Engineer: The target is a histidine kinase from Eggerthellaceae, possibly just one domain of it, and the binder is a 66-residue minibinder.

Target sequence: MTLETLYAHMDADYSESLRRIGGDERIVKYLRIMRRDPSFDALREAVESQDYRTAFRAAHTIKGASLNLGLTKLVDCSSKLTEALRPQEPNEAVAPLFKETERVYQEAITCIDALLDDTEER

Starting binder: MPTPESFAREIVRIFRRLGRDPEAVQRAIEELYERFRREVPEESRAELDEIYSRAQWLLLILFADQ

Here is the predicted structure of the unmutated complex.
Amino acid sequence: MTLETLYAHMDADYSESLRRIGGDERIVKYLRIMRRDPSFDALREAVESQDYRTAFRAAHTIKGASLNLGLTKLVDCSSKLTEALRPQEPNEAVAPLFKETERVYQEAITCIDALLDDTEER
Amino acid sequence: MPTPESFAREIVRIFRRLGRDPEAVQRAIEELYERFRREVPEESRAELDEIYSRAQWLLLILFADQ
Repeated sequence: MTLETLYAHMDADYSESLRRIGGDERIVKYLRIMRRDPSFDALREAVESQDYRTAFRAAHTIKGASLNLGLTKLVDCSSKLTEALRPQEPNEAVAPLFKETERVYQEAITCIDALLDDTEER
Repeated sequence: MPTPESFAREIVRIFRRLGRDPEAVQRAIEELYERFRREVPEESRAELDEIYSRAQWLLLILFADQ
């Protein structure tokens, strides 16, 4: 998996992100940080326990990472999830939006794992 | 004046003042965000929300280096 292929899988513009971030090495650094970030696990737990304030913050962290990395598919779903969580009360839209965000997030993680396995080739 | 620009400046001040305490930074940003979102014009809310999201990621990056 290359960075260019990762961005293609995520329907994202690699060239735009490369120009803005300034280099492949820095993109990989941010992907490693996102990969280790407990925010998605925190989001899942908060949604399950109906802790909408914590879920809101966690969803915004995921959105922030996505904005920084230019992962537009993840920006779109996490943005919708943040708006569903904003009222801090039960909202039937949260569950399907969380599921969509989870699917896209896992797609990104799968690509990142494939990328890092290649860069760690011996 | 509550604007997206002044929100970003206040966030930088929060990081500088409280930057060794991630819980304090998070709390201060949350309180600031809630106030600013009520006070900015509706057309500025999308920009404000984006700054808030980027601040949450910045918080993670800075404390990941510790």

Where does the binder sit?

Analyst: On a mostly helical site, where the target's I33, M34, G64, A65 and L67 form a nonpolar patch near its polar D37, R57, H60, K63 and R86. The binder meets it with helices 2 and 3. All structures here are modeled, and the outcomes are predictions drawn from them, not measurements.

Engineer: Is binding diminished in the binder's L59->A mutant?

Analyst: Yes, predicted binding is greatly diminished. L59, in helix 3, has no steady target contact, yet the mutant cannot be placed reliably. The contacts don't explain this; leucine may support the binder's own fold. The starting design remains our baseline, the best so far.

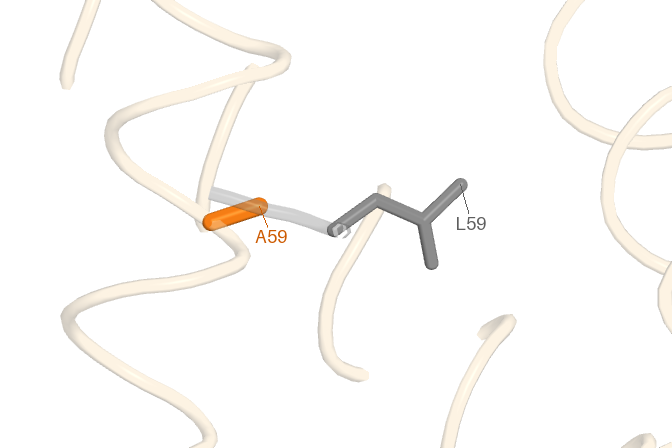
L59->A laid onto the earlier pose, with the old side chain gray and the new orange; target residues, otherwise blue, are too distant to draw. Throughout, dashed lines are the polar contacts of just the one model drawn; only those that persist from model to model count as bonds in the text.

Engineer: Does S53->N enhance binding?

Analyst: No, it sharply reduces predicted binding. S53, in helix 3, hydrogen-bonds to target H60 and rests against target K63. With asparagine, no convincing complex emerges, perhaps because the larger amide doesn't fit. Serine stays.

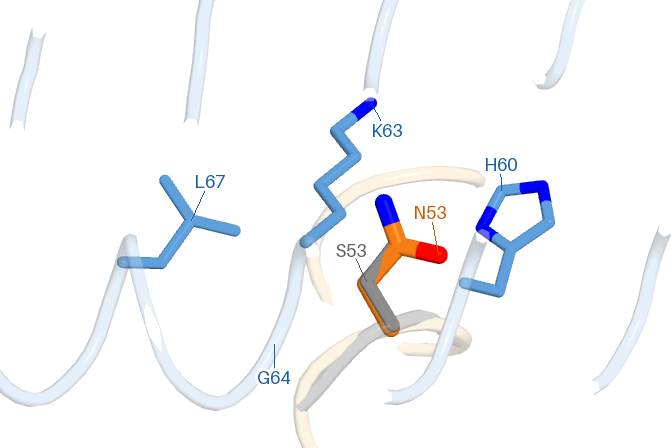
S53->N laid onto the earlier pose, with target H60, K63, G64 and L67.

Engineer: I'm worried R37->W might wreck binding. Should I be?

Analyst: No, it is predicted to enhance it. R37, in helix 2, puts a positive charge against the target's positive R86. Tryptophan keeps that packing, probably without the repulsion, and binder D49 gains contact with target H60. This mutant becomes the baseline.

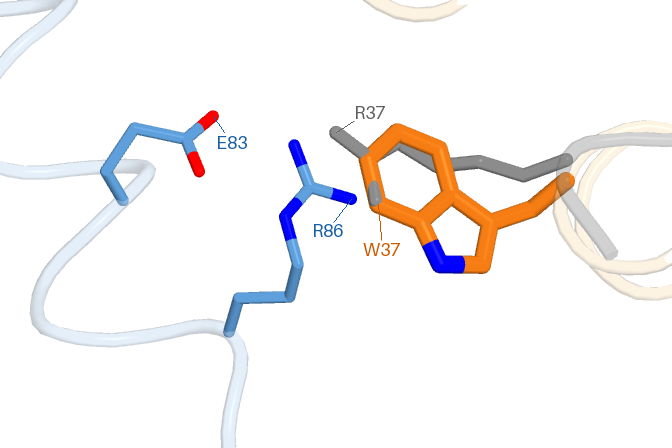
R37->W beside target E83 and R86.

Engineer: Is binding diminished with A64->L?

Analyst: No, predicted binding is enhanced, and the substitution is kept. In helix 3, alanine only grazes target I33, while leucine grazes target R36 too. Binder W57 trades target M34 for Y30 and loses its hydrogen bond to target N68, and binder I61 leaves target Y30. These mixed changes don't clearly explain the gain.

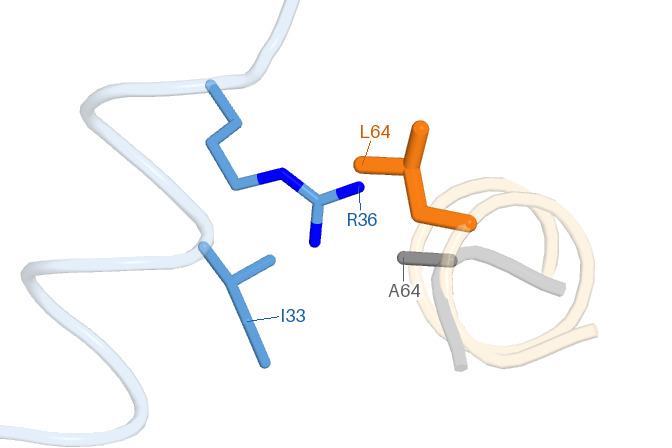
A64->L beside target I33 and R36.

Engineer: Does S53->Q enhance binding?

Analyst: No, modeled binding falls steeply. Serine's fit against target H60 and K63 gives way to an uncertain placement of the binder. Both amides fare badly, suggesting room for only a small side chain, so serine stays.

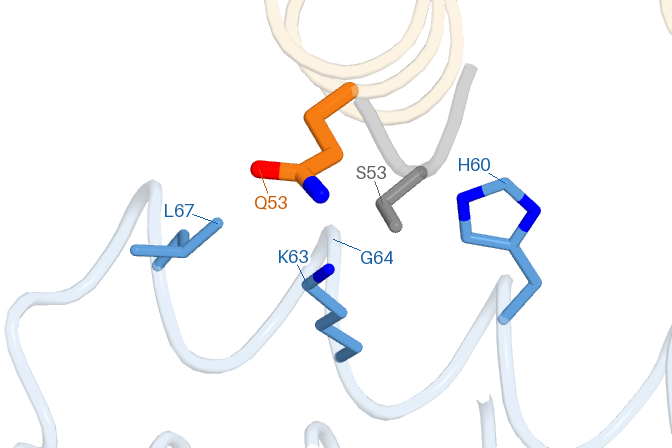
S53->Q with target H60, K63, G64 and L67.

Engineer: Should I worry about combining Q56->M, L59->A and I61->V?

Analyst: Yes, binding is predicted to worsen greatly, with no dependable bound arrangement. In the baseline's helix 3, Q56 touches target T61 and I61 touches target I33. L59->A was already very damaging alone and may suffice here, so the other two can't be judged. None is kept.

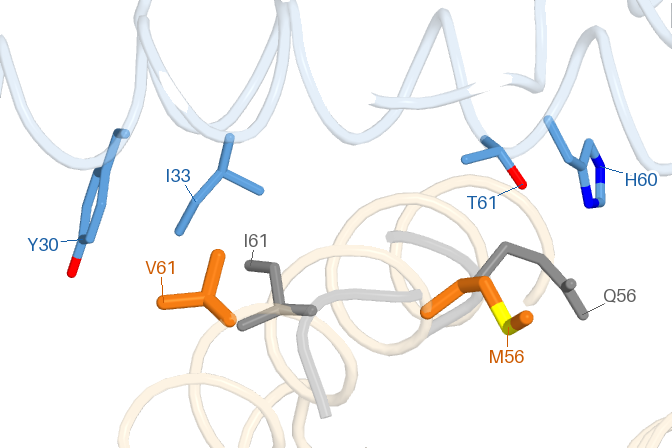
I61->V and Q56->M with target Y30, I33, H60 and T61.

Engineer: Is binding diminished with E50->D, L60->T and F63->K together?

Analyst: No, predicted binding is enhanced, and all three helix 3 substitutions join the baseline. D50 keeps glutamate's contact with target L67 and adds a salt bridge to target K63. The smaller, polar T60 stays against target D37 but leaves target T61. Binder position 63 has no steady contact either way. Binder W57 leaves target Y30, meets target M34 and D37, and recovers its hydrogen bond to target N68. No single substitution can take the credit.

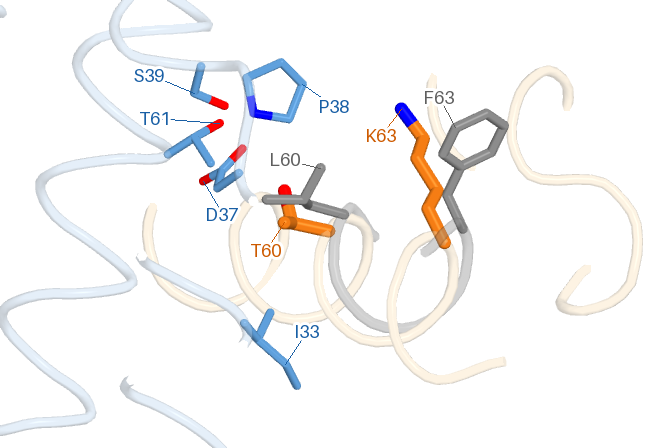
L60->T and F63->K with target I33, D37, P38, S39 and T61.

Engineer: Does Y52->A enhance binding?

Analyst: No, it reduces predicted binding. Y52, in helix 3, lies against target H60, which alanine hardly reaches. Binder Y33 and D49 gain interactions with that histidine, but binder S53 loses its hydrogen bond to it. The ring probably supplies packing that its neighbors can't replace, and it stays.

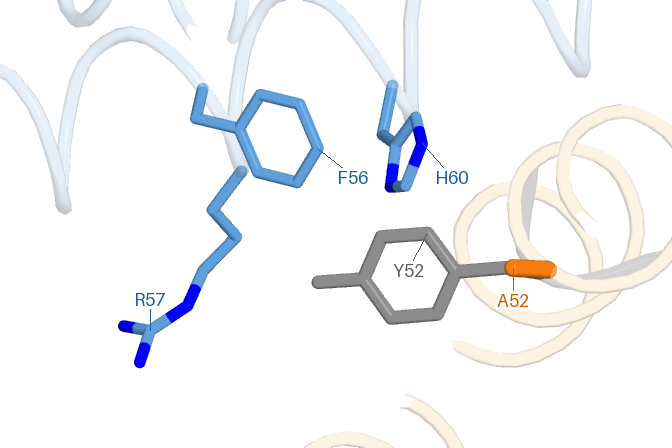
Y52->A with target F56, R57 and H60.

Engineer: Could P41->R wreck binding?

Analyst: No, it seems to leave predicted binding alone. Neither residue steadily touches the target from this binder loop. The baseline stands.

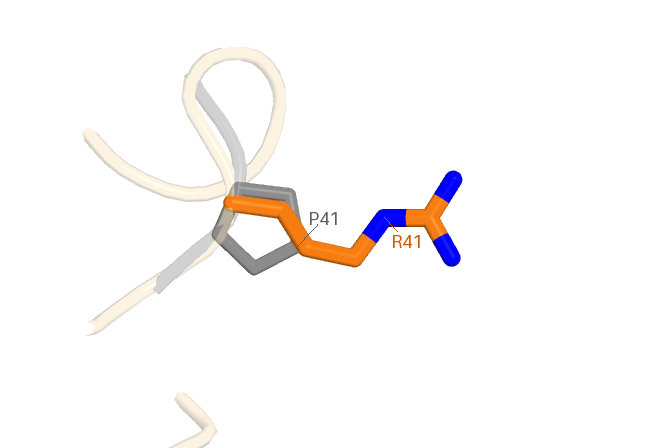
P41->R, with no target residue near enough to draw.

Engineer: Is binding diminished in the P22->A mutant?

Analyst: No, computed binding is about the same. This helix 2 position makes no lasting target contact with either residue, and proline stays.

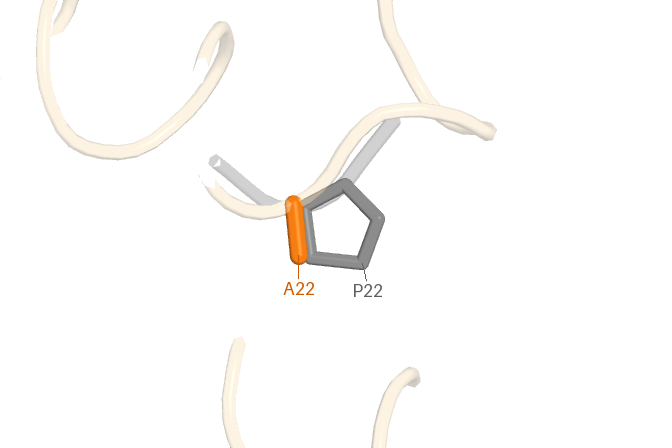
P22->A, with no target residue within drawing range.

Engineer: Does R13->A enhance binding?

Analyst: No, predicted binding is essentially unaltered. R13 is in helix 1, and neither it nor alanine engages the target. The substitution isn't kept.

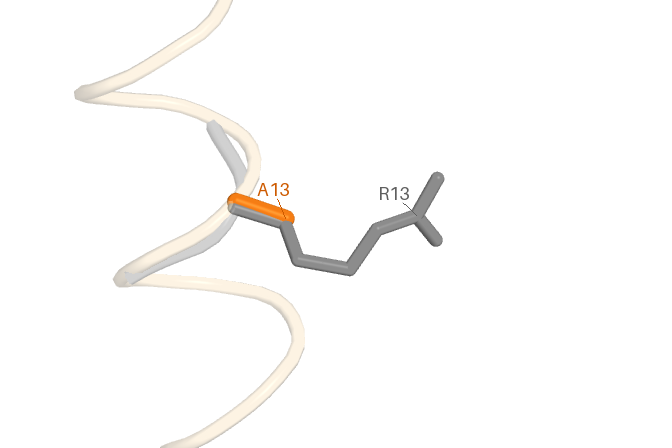
R13->A, with the target too distant to show.

Engineer: I'm worried about the charge reversal E47->R. Should I be?

Analyst: No, binding is expected to stay much the same. Although it lies in helix 3, this position has no steady target partner with either charge. Glutamate stays.

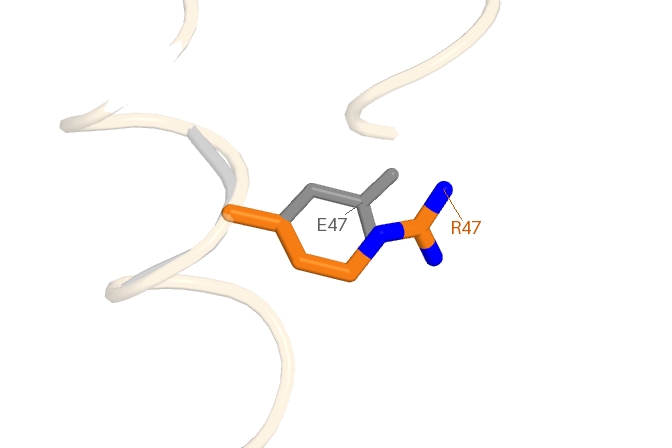
E47->R, with no target residue close enough to appear.

Engineer: Is binding diminished with D50->L?

Analyst: No, predicted binding is roughly undiminished. Leucine gives up the salt bridge to target K63 but still touches target L67, suggesting that the bridge is dispensable. Binder R54 loses both its contact with target L67 and its proximity to the like-charged target R20. The baseline keeps D50.

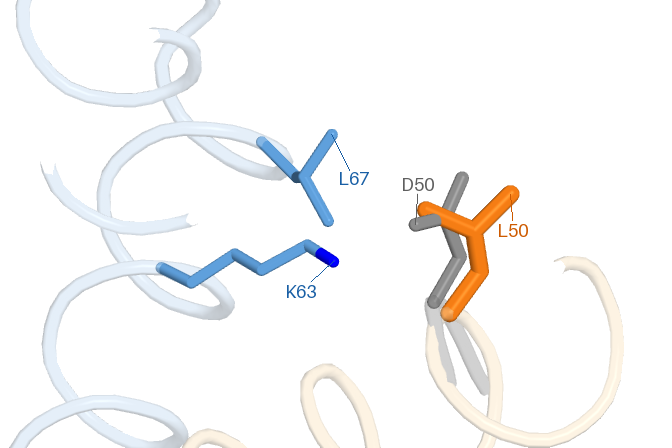
D50->L beside target K63 and L67.

Engineer: Does T60->R enhance binding?

Analyst: No, it greatly reduces predicted binding. Threonine simply rests against target D37, whereas arginine adds a salt bridge to it and reaches target P38 and T61. However, hydrogen bonds from binder S53 to target H60 and from binder W57 to target N68 disappear. The long side chain may disturb the surrounding fit, so threonine stays.

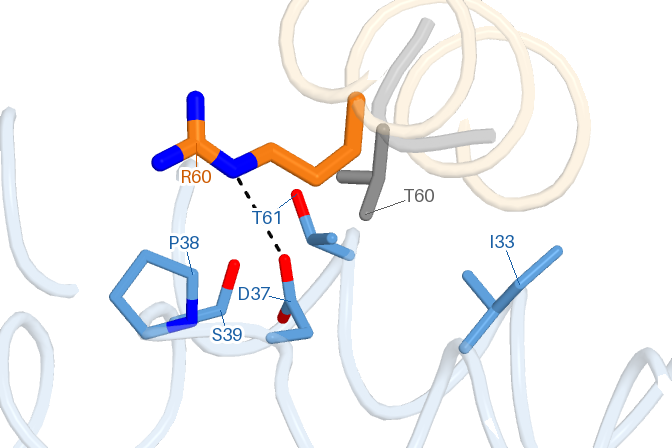
T60->R with target I33, D37, P38, S39 and T61.

Engineer: Should I worry that W37->Y might wreck binding?

Analyst: No, modeled binding hardly moves. Tyrosine lies against target R86 as tryptophan does, and adds a hydrogen bond with no evident benefit. Either uncharged ring seems to suit that arginine. W37 stays.

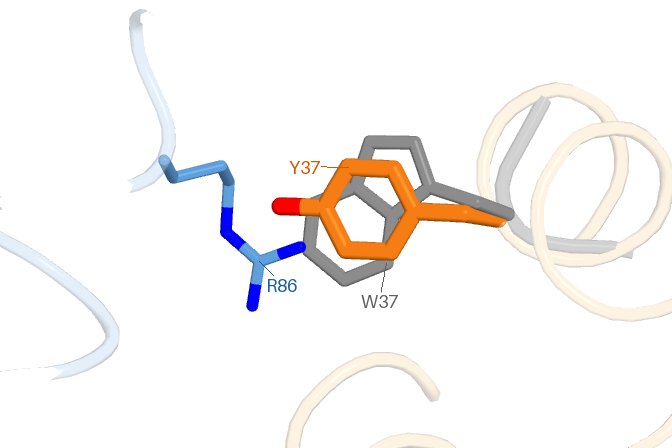
W37->Y beside target R86.

Engineer: Is binding diminished in the W57->F mutant?

Analyst: Yes, predicted binding is diminished. From helix 3, both rings cover target I33, M34, G64, A65 and N68. Phenylalanine misses target D37, however, and lacks the ring NH for a hydrogen bond to target N68. Binder L64 and D65 also lose contacts. A new hydrogen bond from binder R54 to target N68 apparently can't compensate, and tryptophan stays.

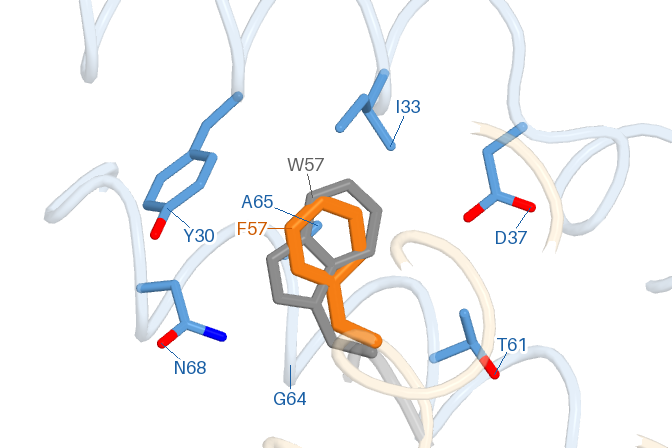
W57->F with target Y30, I33, D37, T61, G64, A65 and N68.

Engineer: Does Y33->H enhance binding?

Analyst: No, predicted binding is about unaltered. In helix 2, histidine keeps tyrosine's contact with target F56 but loses its hydrogen bond to target R86. New salt bridges from binder E30 to target R53 and R57 may offset that. Y33 stays.

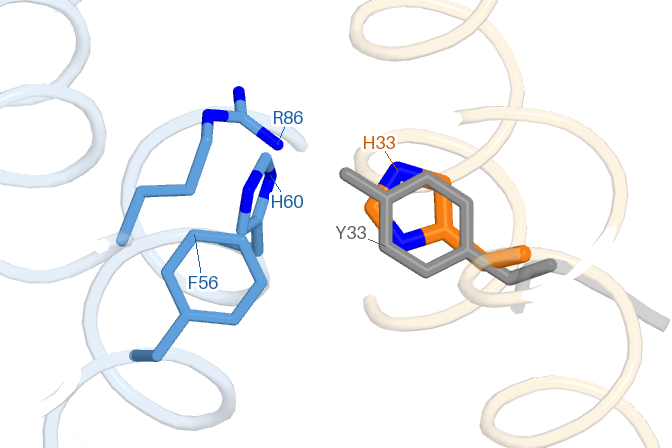
Y33->H with target F56, H60 and R86.

Engineer: Which design is best overall?

Analyst: The one carrying R37->W, E50->D, L60->T, F63->K and A64->L. It is predicted to bind far better than the start, with a confidently modeled interface.

Final binder: MPTPESFAREIVRIFRRLGRDPEAVQRAIEELYERFWREVPEESRAELDDIYSRAQWLLTILKLDQ

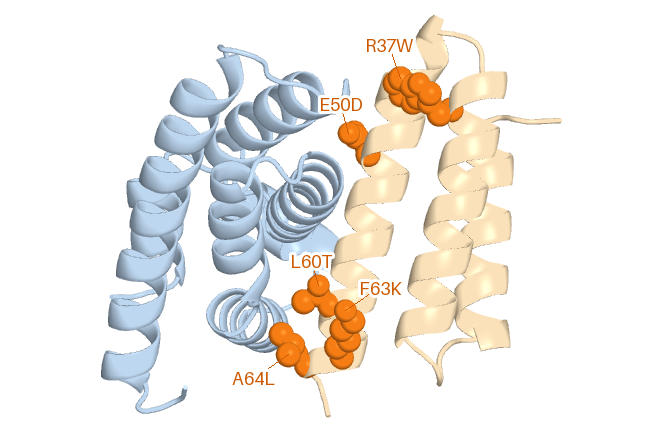
The final complex, with the target pale blue, the binder pale orange and side chains that differ from the start as orange spheres.

Engineer: What does this target want from a binder?

Analyst: The predictions favor an interface carried mainly by binder helix 3. That means tryptophan at 57 to cover the nonpolar patch and hydrogen-bond to target N68, with a small serine at 53 and a tyrosine ring at 52 against target H60. They also favor leucine over alanine at binder 64, and an uncharged aromatic at binder 37 facing target R86. Threonine suits binder 60, though its own contribution isn't isolated, and binder 33 and 50 tolerate some variety.

In the binder, the predictions argue against arginine at 37 or 60, larger amides at 53, and shrinking Y52, W57 or L59, even though L59 has no steady target contact. An added salt bridge seems a poor trade if it disturbs the fit around target H60 and N68.